# A minibinder against a Variovorax SMI1/KNR4 family protein

The starting design was a 93-residue minibinder that lay against its target, an SMI1/KNR4 family protein from Variovorax, mainly through its second and third helices.

Target: MTIDIPESVATVLNRADCYGAVNEEFISEIERQSGLVFPGEYRAFLSRYGAALLPGFELHGLVPSVIEGEPPYWTDIRALLGKQSLNGLPSHLVPISDDGGDFNFYLSCAAEPNHGTVLVYGPGADGKLVSHGFFEFVERAAHGSIAELIPTL

Starting binder: MRKITKEDLKYLKNLEIQLALSQIYHRFPEVEIYQDDDGNLEIIRDLDGDGDDGDDEDNLVTVYVEVDDNDTADDIVKKFRKGMLEGMAAAAQ

Predicted starting complex, target first:
Amino acid sequence: MTIDIPESVATVLNRADCYGAVNEEFISEIERQSGLVFPGEYRAFLSRYGAALLPGFELHGLVPSVIEGEPPYWTDIRALLGKQSLNGLPSHLVPISDDGGDFNFYLSCAAEPNHGTVLVYGPGADGKLVSHGFFEFVERAAHGSIAELIPTL
Amino acid sequence: MRKITKEDLKYLKNLEIQLALSQIYHRFPEVEIYQDDDGNLEIIRDLDGDGDDGDDEDNLVTVYVEVDDNDTADDIVKKFRKGMLEGMAAAAQ
């Protein structure tokens, strides 16, 4: 069952530079290969939009046409999901966004109660909670700025 | 500033800049790229691909990338991405 995307989120994403819908079978294959269960909100985003470039931030996802090492590899999560550890980061994290600088945002695929939370990593902010879900993250980043979501050091 | 076309990339002596610009052109084939005498970059993207070219400066995003001597291609791309995201945010306001 696909989670409905709230109108507030859909309004943002329908205006974004989106890479396009991703086949559900492809998403399931990536989950199987990585051993992760994607939060339902993120799966809905992948299915309808793939990945997105917005004013002020980018939402990482899947672009099935991308070839490893070829652009836009920096927005396709496959390169990161297949690795054991990336600079000491927990293996249950999926990179979903960044501030274009030192702060990166991750979606947790950990078991409940943390499944679907968004965390930020960067100087002085490793593993700090940003939002309780993917749609909350998108709304706050889009209506404010992604920099406002980074804890003050 | 000197315009750097996609065809010019193979003649760049700095291999990290060459690789970064190849990736940027691949993602954003519509950009215009310029380089100054110090090797720093100016990258211009017209957000309105369907409108009048060159007549609507309000839809241009200009990204300045200061290239440090030790920057890798990933460092250069990261600086470009930061500038692009910031420029898109400013254009949307």

Helix 2 met the target's loops around Asp17, Tyr19 and Glu70 to Trp74. Helix 3 ran from the target's Trp74, past Glu58 and the loop at Gly100, to Pro55. Nothing was measured in a lab: the structures were predicted, and each effect was judged by computation. Each step was compared with the parent, the best design up to that point.

## The end of helix 2

The first step, R27V, was predicted to diminish binding. The binder's Arg27 had formed a salt bridge with the target's Asp17, hydrogen-bonded to Tyr19 and lain against Tyr19 and Trp74. Valine has neither that reach nor that charge, and the variant could not be placed reliably.

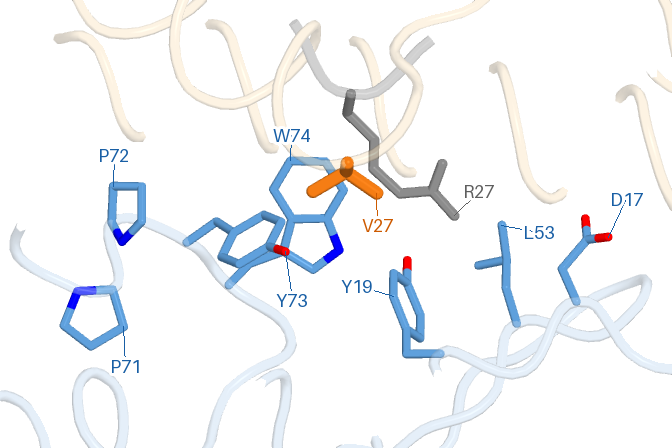
R27V beside the target's Asp17, Tyr19 and Trp74, with the old side chain gray, the new one orange and target residues blue. The close-ups each come from a single predicted structure, whose polar contacts are dashed; some don't hold up in repeat predictions, and the text doesn't count them.

F28Y, in the loop just after the helix, scored below the parent. The binder's Phe28 had rested on the target's Leu53, and with tyrosine the binding mode became uncertain. The added hydroxyl may have been awkward in this greasy spot.

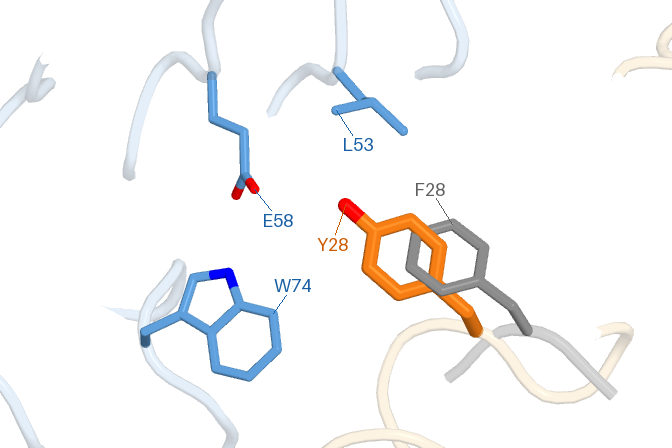
F28Y with the target's Leu53, Glu58 and Trp74.

## Helix 3 and its neighbors

K78Y was predicted to diminish binding. The binder's Lys78 had touched the target's Gly101 and hydrogen-bonded to its backbone. Tyrosine kept that bond, added one to the Gly100 backbone and shifted its packing to Gly100. The contacts alone did not explain the drop, though a positive charge may suit this aspartate-rich loop.

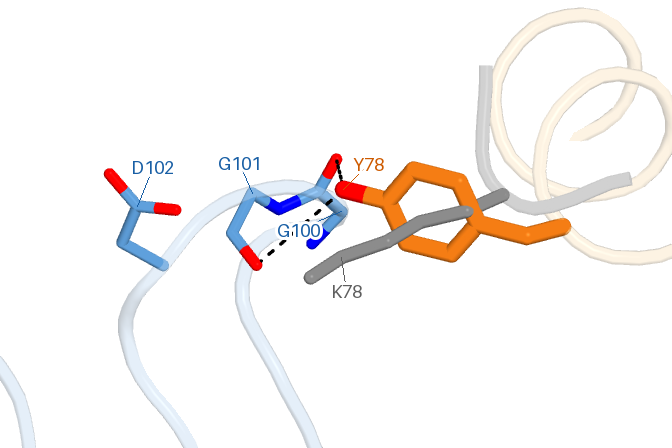
K78Y beside the target's Gly100, Gly101 and Asp102.

Together, Q23F and L85G scored below the parent and left no dependable model of the complex. In helix 2, Gln23 had contacted the target's Pro71 and hydrogen-bonded to Tyr73. In helix 3, Leu85 had covered the target's Gly56 and Phe57, with a backbone hydrogen bond to Gly56. Phenylalanine lacks glutamine's polar tip, while glycine removes packing and loosens helices, so either could have been responsible.

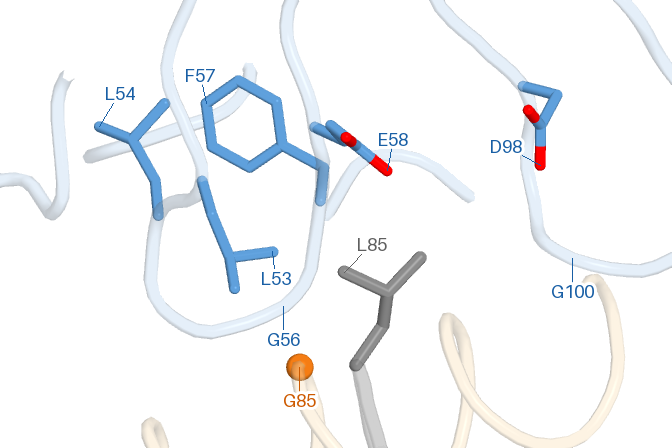
L85G with the target's Gly56, Phe57 and Glu58.

The pair K78F and K82V was predicted to diminish binding. Phe78 made no lasting contact where lysine had bonded to the target's Gly101, and Val82 only grazed Gly100, on which Lys82 had rested. Hydrophobic side chains seemed a poor match for this polar loop, though their separate effects were unknown.

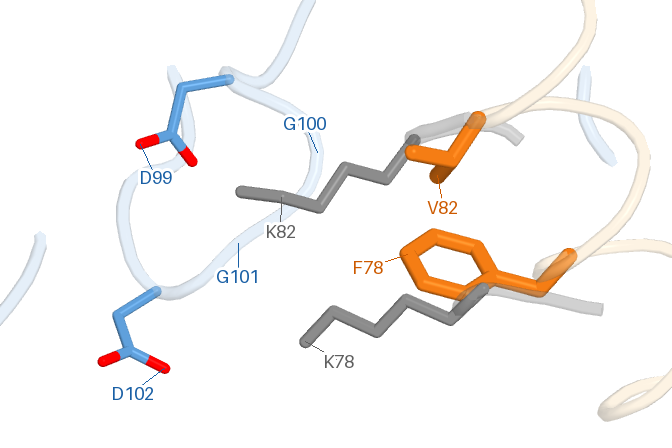
K78F and K82V along the target's loop from Asp99 to Asp102.

R81G also scored below the parent. The binder's Arg81 had paired with the target's Glu58 and Asp98 while leaning on Trp74. Glycine offered none of this and probably weakened the helix too. No convincing placement emerged.

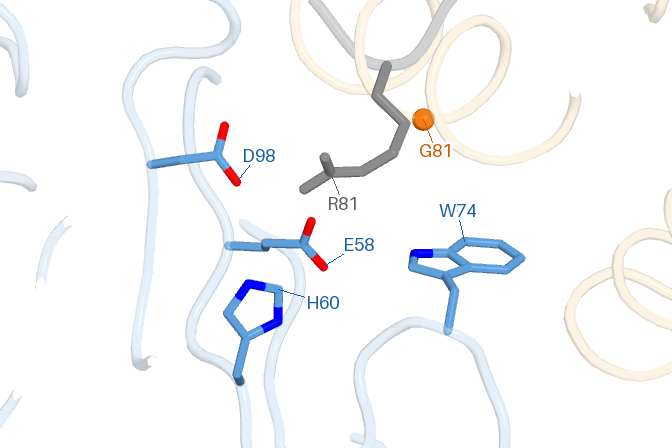
R81G with the target's Glu58, His60, Trp74 and Asp98.

## The helix 2 contact face

Combining H26Y with R27T was predicted to diminish binding, and the docking became unreliable. The binder's His26 had sat against the target's Glu70 and Pro71, hydrogen-bonding to Glu70. Tyrosine may have been too long there, but threonine also gave up Arg27's salt bridge to the target's Asp17, so the causes could not be separated.

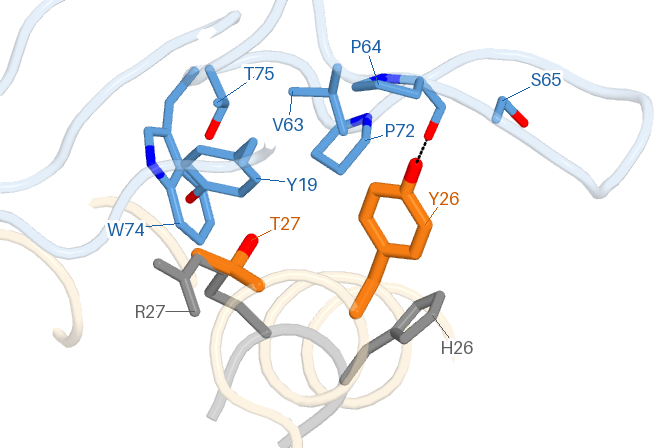
H26Y and R27T with the target's Tyr19, Pro72 and Trp74.

## The far end of helix 3

L85Y with M88A was predicted to boost binding. Like leucine, the binder's Tyr85 covered the target's Gly56 and Phe57. It lacked the backbone bond to Gly56, but reached Leu53, Glu58 and Gly100 and hydrogen-bonded to Glu58. Met88 had spanned the target's Leu53 to Pro55, whereas alanine touched only Pro55. A broad ring with a polar tip plausibly suited this mixed surface, and alanine may have made room for it. Both changes were carried forward.

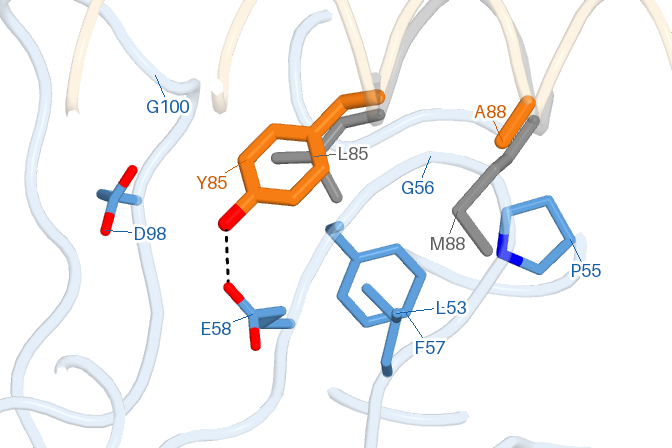
L85Y and M88A against the target's Leu53, Pro55, Gly56, Phe57, Glu58 and Gly100.

## An outlying binder loop

E66Y scored above its parent and was kept. Neither glutamate nor tyrosine at this binder position touched the target consistently, so the contacts did not explain the gain. An indirect effect on the binder's fold or net charge was possible.

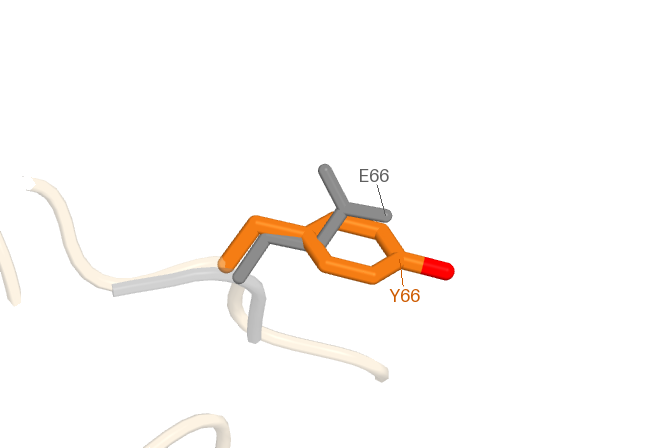
E66Y, with no target residue close enough to be drawn.

## Facing the Pro71 and Gly100 loops

H26Y with K78A was predicted to diminish binding sharply, leaving no trustworthy arrangement of the chains. In this parent, the binder's His26 nestled among the target's Ile67, Glu70, Pro71 and Tyr73, hydrogen-bonding to Glu70, Tyr73 and the Pro71 backbone. Tyrosine could hardly reproduce that geometry, and alanine could not replace Lys78's bond to the target's Gly101. Again, either change might have caused the loss.

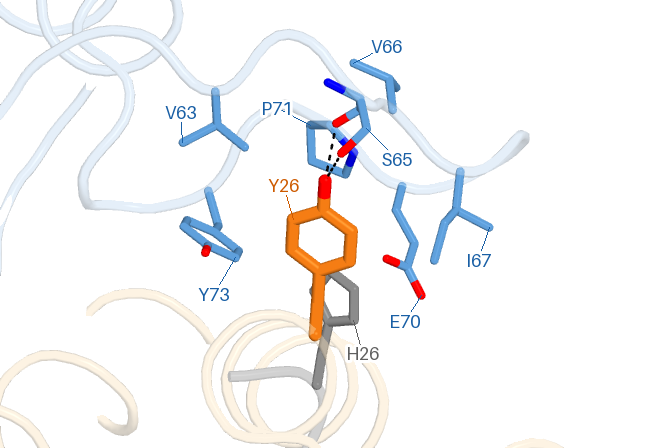
H26Y among the target's Ile67, Glu70, Pro71 and Tyr73.

Q23M was predicted to boost binding and joined the parent. The binder's Gln23 now lay against the target's Pro71 and Trp74 without a hydrogen bond, and methionine touched the same residues. A flexible, nonpolar side chain probably suited those rings better than an amide with no partner on the target.

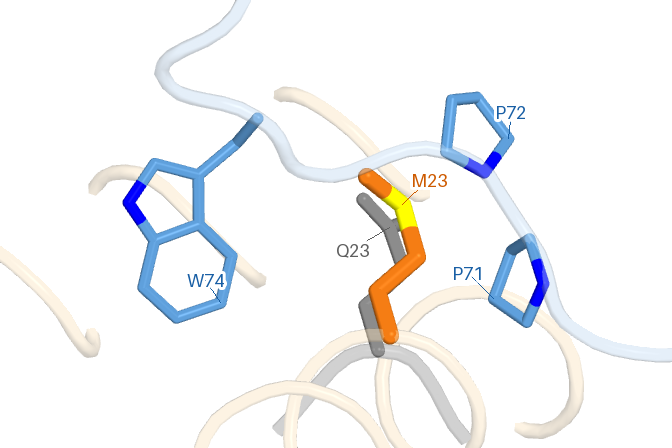
Q23M against the target's Pro71, Pro72 and Trp74.

K82D scored far below the parent. The binder's Lys82 had only rested on the target's Gly100, yet with aspartate the binder found no settled position. Repulsion from the target's nearby Asp98 and Asp99 was a likely reason, along with the shorter reach.

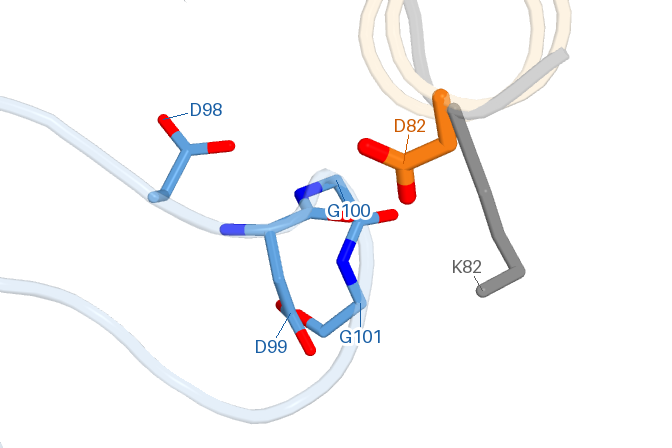
K82D, laid onto the parent's pose, near the target's Asp98, Asp99 and Gly100.

## Around Trp74 and Glu58

R27I was predicted to diminish binding greatly. The binder's Arg27 still bonded to the target's Asp17 and Tyr19, and lay against Tyr19, Tyr73 and Trp74. Isoleucine, like valine, yielded no credible complex. Hydrophobic bulk apparently could not substitute for a long side chain with a charged tip.

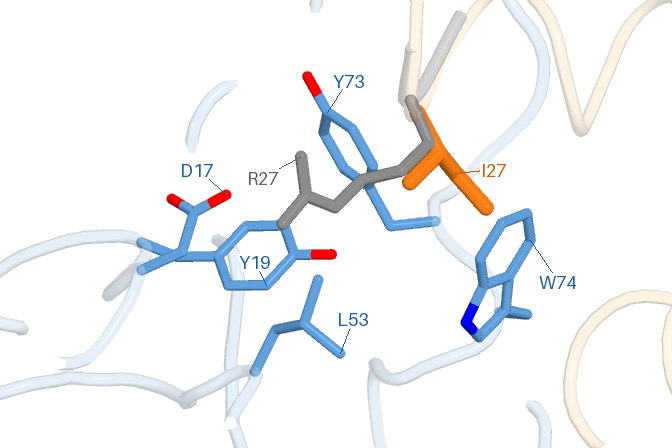
R27I, laid onto the parent's pose, with the target's Asp17, Tyr19, Tyr73 and Trp74.

M84Y with Y85I fell far below the parent in score, and the placement was doubtful. The binder's Met84 had merely brushed the target's Leu53 and Glu58, while Tyr85 had spread over Gly56 to Glu58, Asp99 and Gly100. Isoleucine could not keep the hydrogen bond to Glu58, and a new ring next door may have crowded the interface.

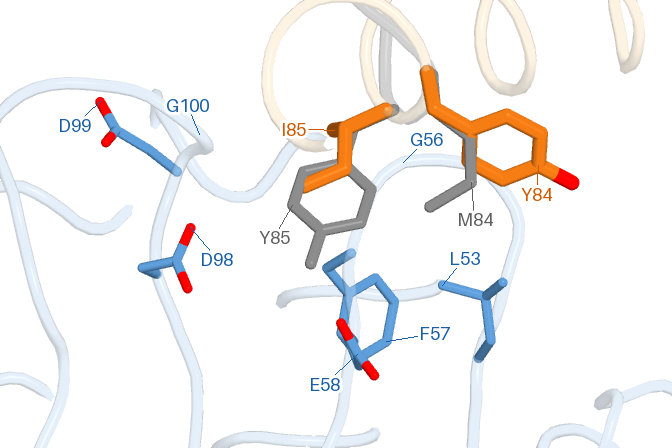
M84Y and Y85I with the target's Leu53, Gly56, Phe57, Glu58 and Gly100.

R81N was predicted to diminish binding steeply, with no well-defined docking. In this parent, the binder's Arg81 leaned on the target's Trp74 and paired with Asp98. Asparagine is polar but short and neutral. Taken with the glycine result, this suggested that length and positive charge mattered here.

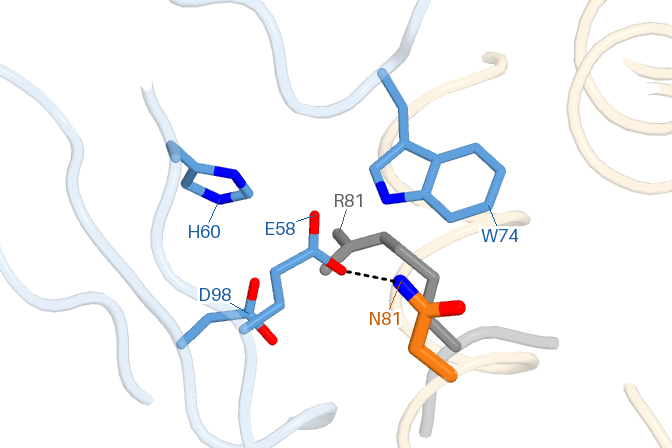
R81N with the target's Glu58, Trp74 and Asp98.

F28V scored far below the parent, although valine still touched the target's Leu53 and Trp74, as phenylalanine had. The surroundings shifted, however. The binder lost Lys6's salt bridge to Glu70, His26's bond to the Pro71 backbone and Arg27's contact with Tyr73. In exchange, its Met23 reached Pro72, His26 bonded to Glu70 and Arg27 met Leu53. With the tyrosine result, this suggested that a full-sized, nonpolar ring helped seat helix 2.

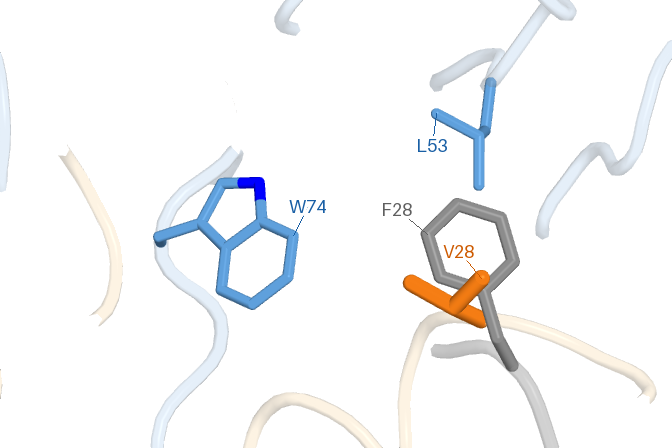
F28V with the target's Leu53 and Trp74, the old binder laid onto the new pose.

Y85M was predicted to diminish binding substantially. Methionine kept the target's Gly56 and Phe57 but lost Asp99, Gly100 and Glu58, including the hydrogen bond. The binder's Arg81 regained a salt bridge to Glu58, which did not compensate. This lone change supported the idea that tyrosine's breadth and hydroxyl had helped earlier.

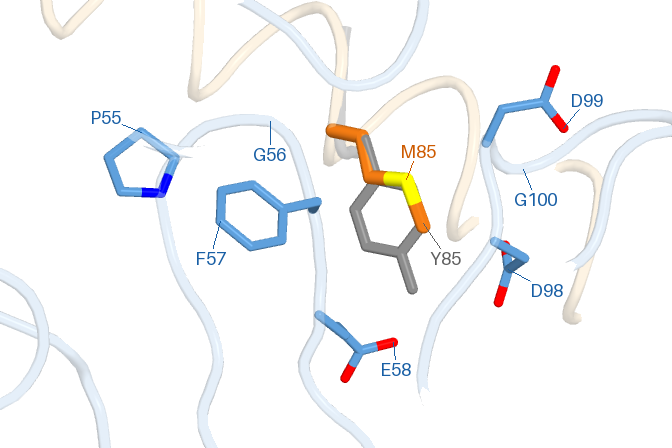
Y85M with the target's Gly56, Phe57, Glu58, Asp99 and Gly100.

## What this target wants

The best design carried Q23M, E66Y, L85Y and M88A. It scored far above the start, with a confidently predicted interface.

Final binder: MRKITKEDLKYLKNLEIQLALSMIYHRFPEVEIYQDDDGNLEIIRDLDGDGDDGDDEDNLVTVYVYVDDNDTADDIVKKFRKGMYEGAAAAAQ

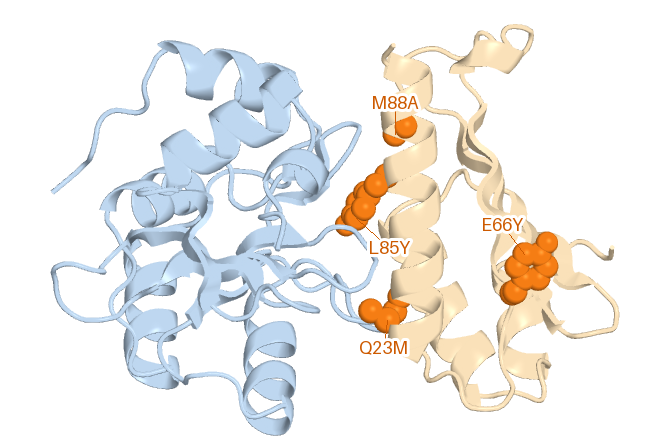
The final complex, with the target pale blue, the binder pale orange and side chains that differ from the start as orange spheres.

The predictions favored a binder that surrounded the target's Trp74 with nonpolar packing and met the neighboring acids with long, positive side chains. Arg27 served the target's Asp17 and Tyr19, Arg81 served Asp98, and Lys78 and Lys82 lined the Gly100 loop.

Among the uncharged binder positions, they favored methionine at 23 against Pro71 and Trp74, phenylalanine at 28 against Leu53 and Trp74, and tyrosine at 85 bonding to Glu58. His26 looked worth keeping and Ala88 came with a gain, though neither was tested alone. The benefit of Tyr66 remained unexplained.

The changes to avoid, on these predictions, were shortening or neutralizing either arginine, putting an acid or a ring against the Gly100 loop, shrinking Phe28 or giving it a hydroxyl, and trading Tyr85 for an aliphatic side chain.